# Interface mutations in a minibinder against an anti-sigma factor antagonist

The target was an anti-sigma factor antagonist from Desulfatibacillum, possibly a single domain of the protein. Its site was a largely helical surface of leucines and valines, interspersed with polar and charged residues.

Target sequence: MRIHSKQEQDVMILTPMEKNIDASIQDEFKAALVEAIDEGHKKIVLDLSHVKFLDSSGLGVMVSMVKKLSGSGALAFCGIQEQVGQVFSLTRLDRVFNIYPNKNVALDALVSKGPATEGAV

Starting minibinder, 86 residues: GPSSFSIQDILDAYEQILELLNKYGIFPAINGKWIQVVDKNGKPKEISKEVLEKINKLFEEAKDLPLEEMLEKLKEIIKIIKEAQQ

Computed backbone of the complex, before any changes:
Amino acid sequence: MRIHSKQEQDVMILTPMEKNIDASIQDEFKAALVEAIDEGHKKIVLDLSHVKFLDSSGLGVMVSMVKKLSGSGALAFCGIQEQVGQVFSLTRLDRVFNIYPNKNVALDALVSKGPATEGAV
Amino acid sequence: GPSSFSIQDILDAYEQILELLNKYGIFPAINGKWIQVVDKNGKPKEISKEVLEKINKLFEEAKDLPLEEMLEKLKEIIKIIKEAQQ
């Protein structure tokens, strides 16, 4: 799976370059997100601007990663295309996920919140 | 936030639902409904049309509920999918 990563301040931006996030790449997609979390990234933007299709397996990975970060960080989504938006709407995960129009808006939202525990280091 | 209900409970329910739906090859379709994709070899195992219709109805009923009531619908979906496996 091709995924571009770039750190901006304390936010990691992950950009999957695949048009489809489905069962065929589920394990690689999960591994990339888990690797970022294991490296200590607590604020992650998942830029879906290249993704045209998402199924329940890819969506399940997204839910698991939101859950994994919800206590100590944040996972935000951006670049939602039509089919992905329909999937989020069908499941009502659009009421649960932090969704922004593009990576710059998502980045600003996560940086402006600041890490709650950074002062404790 | 309130200690008796949390977004974590909803995320837990979604995690279970999506894992089960993925196991049975059930995907969101463009027409706004869940469909099952089964290959020419009968994999994944086909679930009944009645179970699939019930899943679709429960997601529709949950659409605009308060989050706590939505969670109860999600738990019902989990139960129905698990019972269909038996």

All structures and effects on binding described here came from computation, and none was measured. Each mutant was made from the best design so far and compared with it, and mutations were carried forward only where stated. Target residues are always labelled as such; all others belong to the binder.

## Helix 1 and neighbouring positions

L18Q+L21F lowered predicted affinity. In helix 1, L18 had lain against target S56, L59, G60 and V63, of which glutamine kept only L59 and G60. Position 21 grazed target S56 with either side chain. A polar amide on a largely nonpolar patch was the likelier cause, although the mutations were not separated.

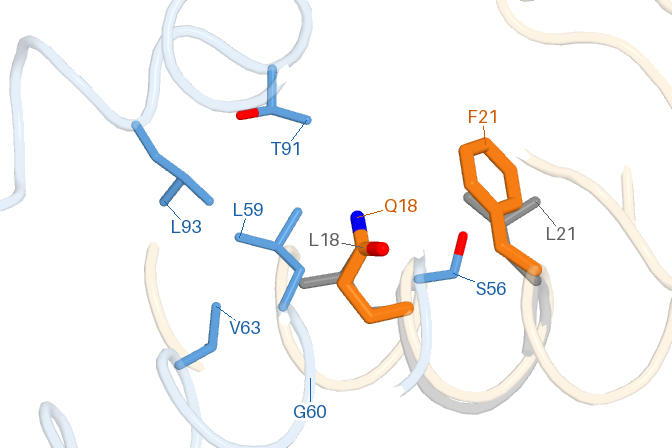
L18Q+L21F near target S56, L59, G60 and V63, with old side chains in gray, new ones in orange and target residues in blue. Each close-up shows one of several predicted models, with close polar atoms joined by dashes; the text counts only contacts that most of the models share.

With L11F+A62P, predicted affinity was essentially unchanged. F11 preserved the leucine's contacts with target V66 and K67 and also reached target V63 and V96. In helix 2, P62 lost a marginal contact with target R95, while E61 gained a backbone hydrogen bond to target R92. Position 11 appeared to have room for a larger hydrophobic group.

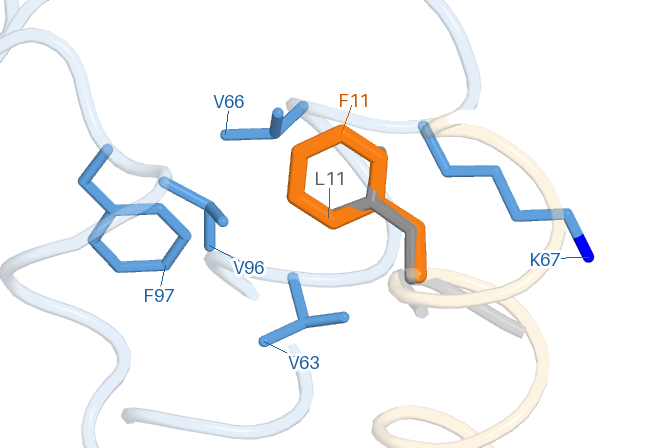
L11F among target V63, V66, K67 and V96.

Y14Q+N22Q came out level in the prediction. Y14 had rested on target V63, T91 and L93 and hydrogen-bonded to the backbone of target T91. Q14 covered less of this surface but bonded to the backbone of both target T91 and R92, perhaps in compensation. Q22 stayed against target S57, and E15 lost its hydrogen bond to target S64.

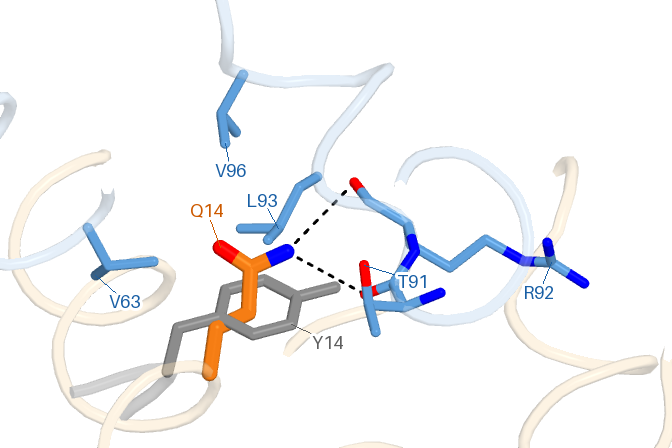
Y14Q beside target V63, T91, R92 and L93.

For I10R+L11Q, predicted affinity decreased sharply. Q11 remained against target K67 but no longer met target V66, and Q8 lost its hydrogen bond to target S70. Position 10 still only brushed target V96. Glutamine probably covered the valine poorly, and arginine may also have disturbed the binder's own packing.

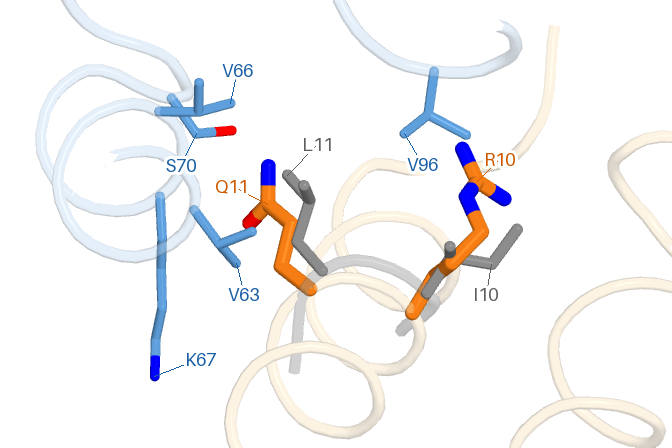
I10R+L11Q with target V66, K67, S70 and V96.

I7Y+L18K underperformed by a wide margin in silico. The mutant could not be placed reliably on the target, so its contacts were unknown. Because I7 had been peripheral and L18 had sat closely over target L59 and G60, the cost of burying a charge at position 18 was a plausible explanation.

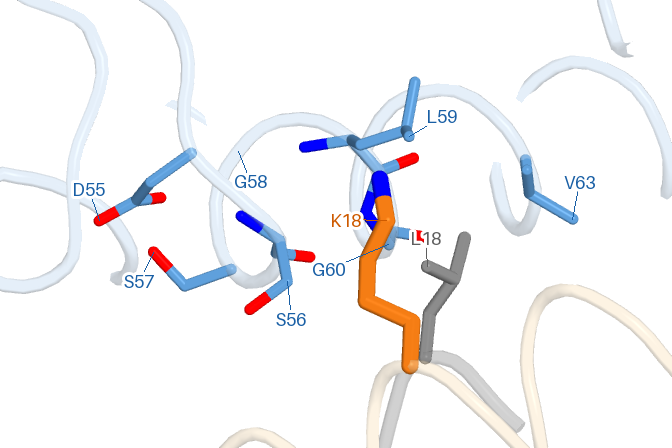
L18K laid onto the earlier design's pose, near target S56, L59, G60 and V63.

D12E+W34R left predicted affinity about where it was. The longer E12 maintained the salt bridge to target K67 and also packed against it. On strand 2, R34 gave up the tryptophan's contacts with target L90 and T91, while I30 replaced P28 against target V87. The tryptophan's contribution seemed either modest or offset by these gains.

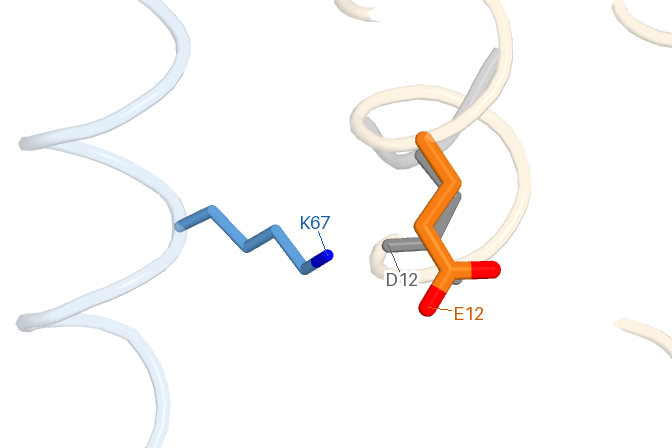
D12E opposite target K67.

I10G+I30V made no appreciable difference to the prediction. I10 and I30 had only skimmed target V96 and Q86, respectively, and their smaller replacements made no persistent contact. F59 newly met target L90. Neither isoleucine appeared to supply much of the interface.

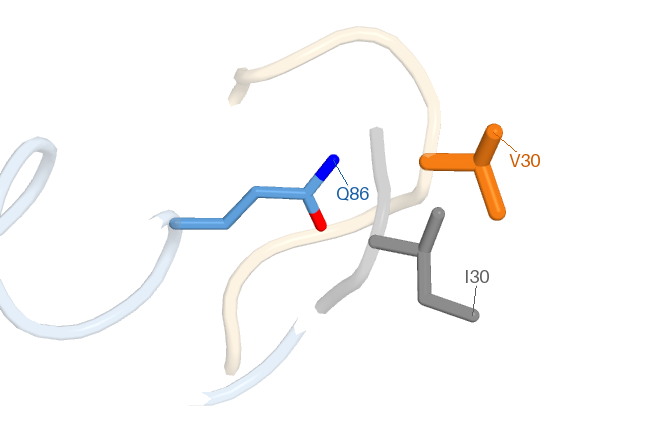
I30V near target Q86.

Predicted affinity was much lower for L18Y+P66Y, which yielded no dependable model of the complex. P66 had been a loop residue at the fringe of target R95. L18, by contrast, had faced target G60, where the absence of a side chain lets helices approach closely, and a tyrosine ring may have been too bulky there.

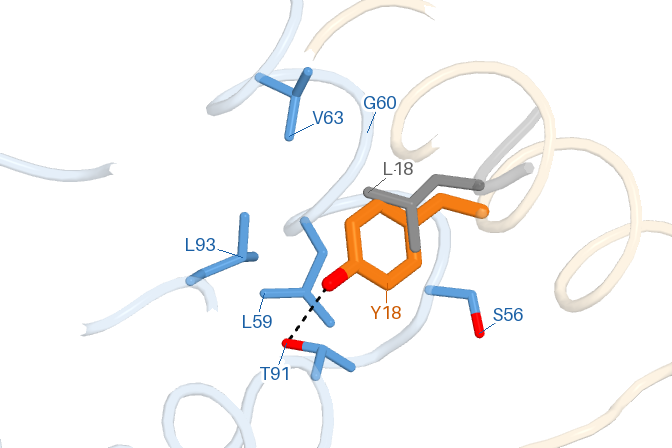
L18Y with target S56, L59, G60 and V63.

L11S+L67H came out behind in the prediction. Serine retained contact with target K67 but lost target V66, as glutamine had. In helix 3, position 67 remained in glancing contact with target R95. The result suggested that a small polar group could not replace leucine's hydrophobic cover.

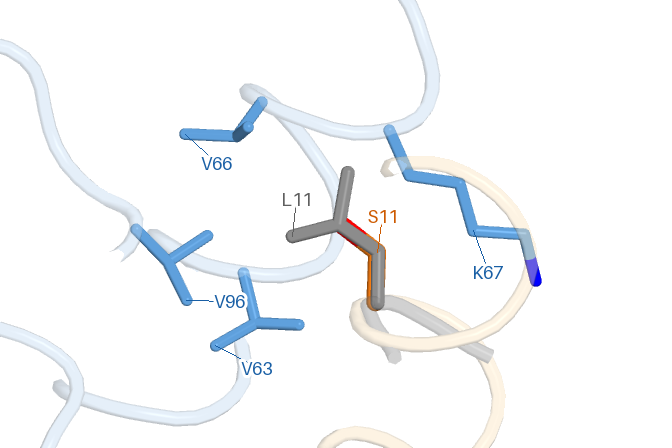
L11S facing target V63, V66, K67 and V96.

D12E+L18H caused a large decrease in predicted affinity, and its binding arrangement was too uncertain to assign contacts. D12E had been tolerated alongside W34R, so suspicion fell on H18. Its rigid, polar ring probably fitted poorly where leucine had covered target L59, G60 and V63.

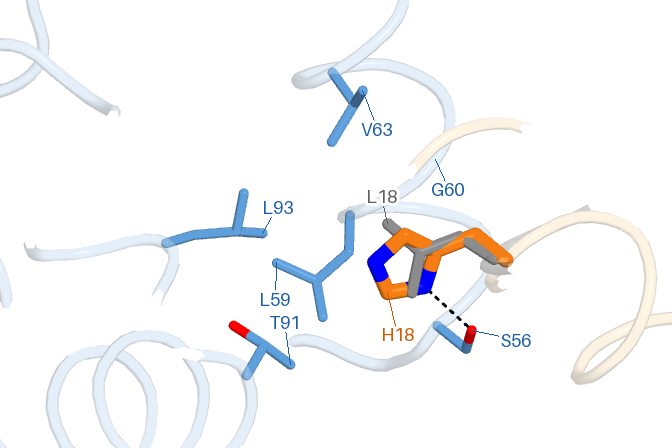
L18H with target S56, L59, G60 and V63.

## The ends of helix 1, strand 1 and the periphery

Q8M+I30P outperformed the starting design in silico and became the best design so far. Position 8 exchanged a hydrogen bond to target S70 for packing against target K67, whose long aliphatic stem can accommodate methionine. P30, like isoleucine, scarcely reached target Q86, but may have stiffened its loop. Either mutation could have been responsible.

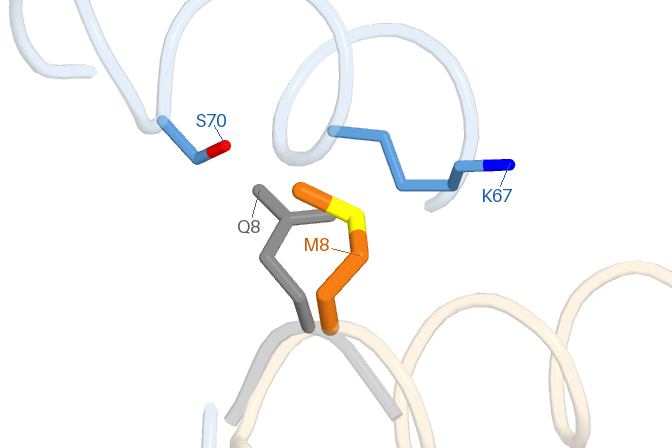
Q8M beside target K67 and S70.

Predicted affinity increased with L21F+F27E, and both mutations were carried forward. F27 had leaned on target D55, whereas E27 hydrogen-bonded to the side chain and backbone of target S56. These bonds may have outweighed repulsion from target D55 and the loss of the L18 and I26 contacts with target S56. N22 now hydrogen-bonded to target S57. F21 remained marginal, although an indirect contribution could not be excluded.

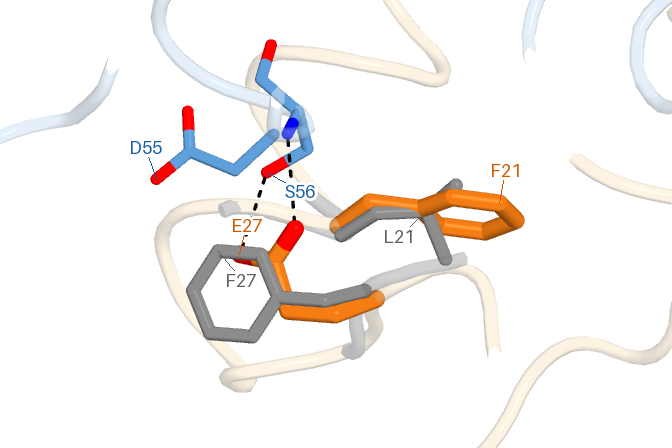
L21F+F27E near target D55 and S56.

F5Y+M70I performed on a par with the best design so far in silico. Position 5 had no lasting target contact with either ring. Position 70 stayed at the edge of target R92 and R95, and K63 lost a backbone hydrogen bond to the latter. Both conservative mutations seemed too peripheral to matter much.

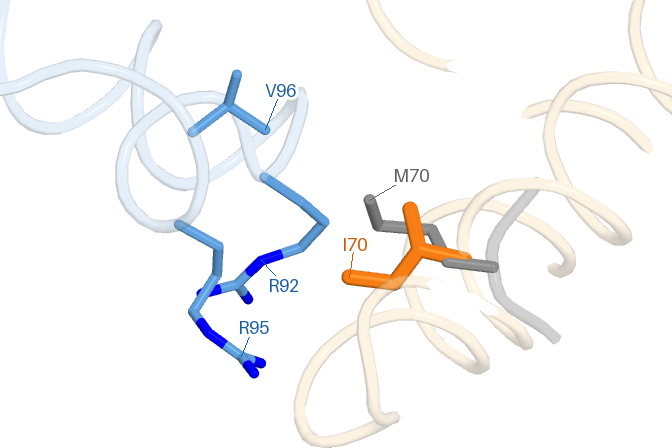
M70I near target R92, R95 and V96.

L11I+E15F gave lower predicted affinity. I11 still provided hydrophobic contact with target V66, K67 and V96. F15, however, merely rested on target S64, where glutamate had formed a hydrogen bond along with a salt bridge to target K67. Losing these polar interactions probably cost more than a new salt bridge between D64 and target R92 returned.

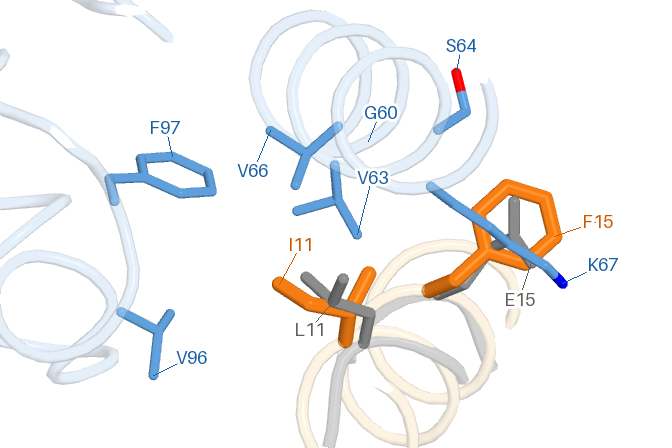
L11I+E15F along target S64, V66, K67 and V96.

The prediction was about the same for E27D+P28L. The shorter D27 kept the hydrogen bond to the backbone of target S56, though not to its side chain, and I26 regained its backbone bond there. Position 28 shifted from target V87 to target L90, which W34 ceased to contact. Gains and losses apparently balanced.

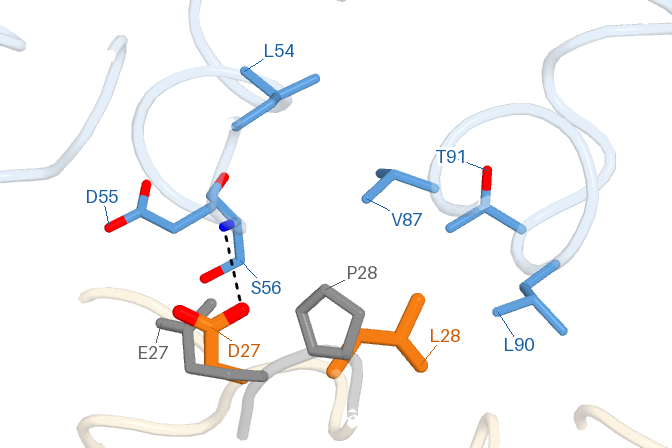
E27D+P28L with target D55, S56, V87 and L90.

N22A+E60K came out ahead in the prediction and was retained. A22 packed against target S57 in place of the asparagine's hydrogen bond, and I26 recovered its backbone bond to target S56, possibly because the smaller residue allowed a closer fit. K60 made no stable target contact, but nearby D64 gained a salt bridge to target R92. The contributions of the two mutations were not resolved.

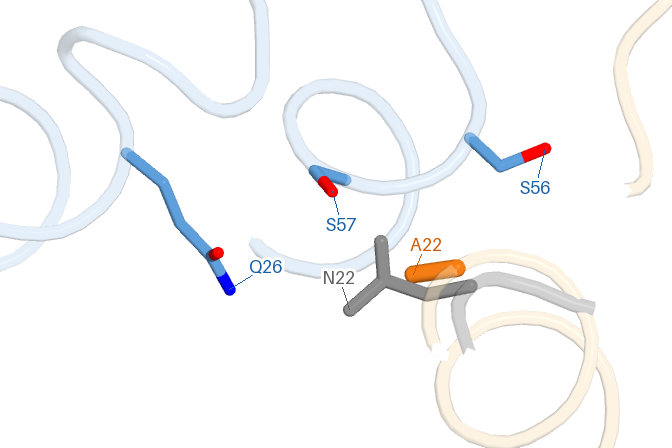
N22A near target S56 and S57.

## The central face of helix 1 and its flanks

Predicted affinity decreased with E15N+L67N. N15 still hydrogen-bonded to target S64 but, being shorter and neutral, lost the salt bridge to target K67. N67 gained a hydrogen bond to target R95, while the bridge from D64 to target R92 disappeared. Taken with the mutant containing E15F, this suggested that negative charge mattered at position 15.

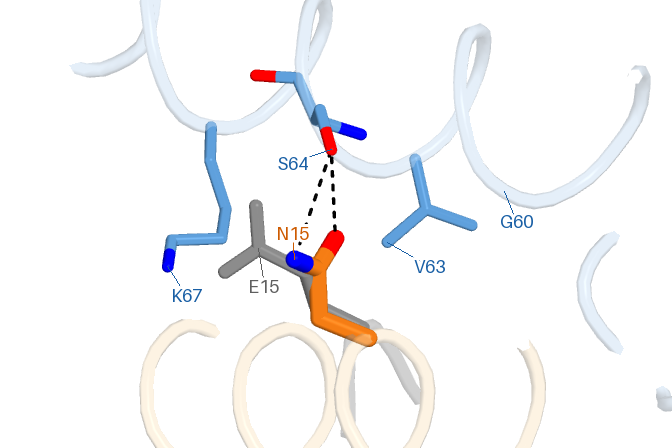
E15N opposite target V63, S64 and K67.

M8K+Y14W had little net effect on predicted affinity. W14 reproduced the tyrosine's packing on target V63, T91 and L93 and its hydrogen bond to the backbone of target T91, consistent with both rings carrying a donor. K8 placed a positive charge near target K67, a penalty perhaps offset by new contacts of L11 with target V63 and M70 with target R92.

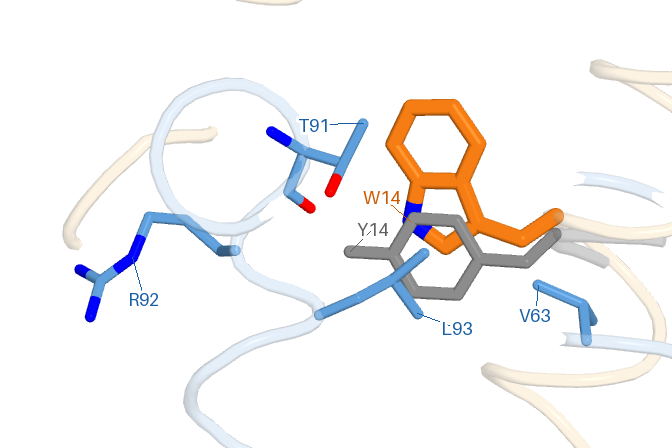
Y14W beside target V63, T91, R92 and L93.

L11H+E27W fell far behind in the prediction. H11 contacted target V66 and K67 but lost target V96, and W27 lay against target D55 without the glutamate's hydrogen bonds to target S56. The D64 salt bridge was also lost. A more polar residue on the valine patch and the removal of the polar anchor may both have contributed.

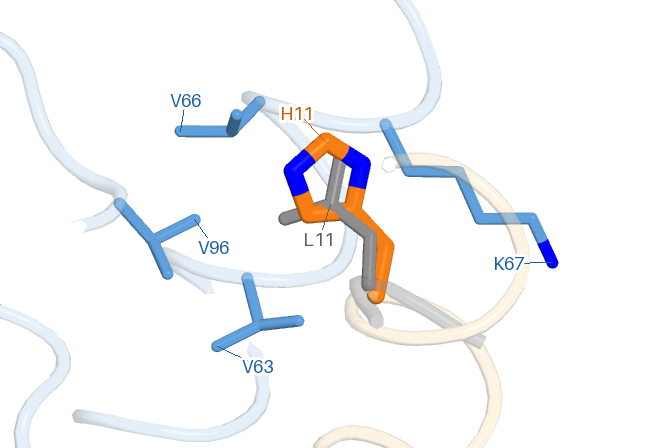
L11H among target V63, V66, K67 and V96.

## The interface as a whole

The best design overall combined Q8M+L21F+N22A+F27E+I30P+E60K. Its predicted affinity was much higher than that of the starting design, and its interface was modelled with confidence.

Final sequence: GPSSFSIMDILDAYEQILELFAKYGIEPAPNGKWIQVVDKNGKPKEISKEVLEKINKLFKEAKDLPLEEMLEKLKEIIKIIKEAQQ

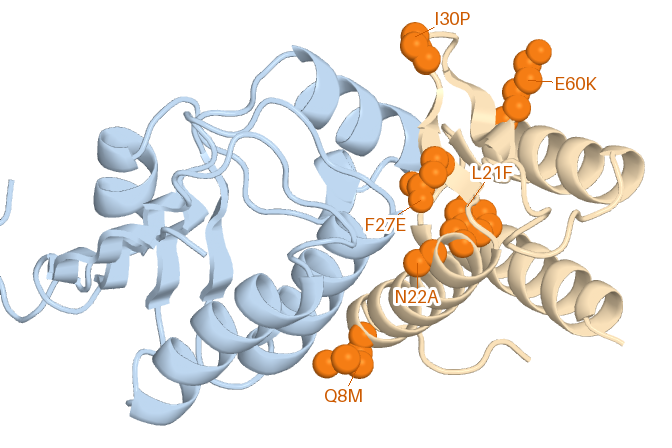
The final complex, with the target in pale blue, the binder in pale orange and side chains that differ from the start as orange spheres.

Because mutations came in pairs, the preferences of individual positions remained inferences. The predictions favored a hydrophobic face on helix 1, with leucine at position 18 over target L59 and G60, and a sizeable nonpolar residue such as leucine or phenylalanine at position 11 against target V66 and V96. Beside these, they favored glutamate at position 15 for target S64 and K67. Either acid served at position 12, and position 14 accepted different side chains able to donate a hydrogen bond to the backbone of target T91.

At the edges, the favored combinations placed methionine at position 8 against target K67, alanine at 22 against target S57, and a carboxylate at 27 bonded to target S56, while residues 63 to 65 engaged target R92 and R95. The changes to avoid, according to the predictions, were polar residues at position 11, loss of the acid at 15, and polar, charged or bulky ring replacements for L18.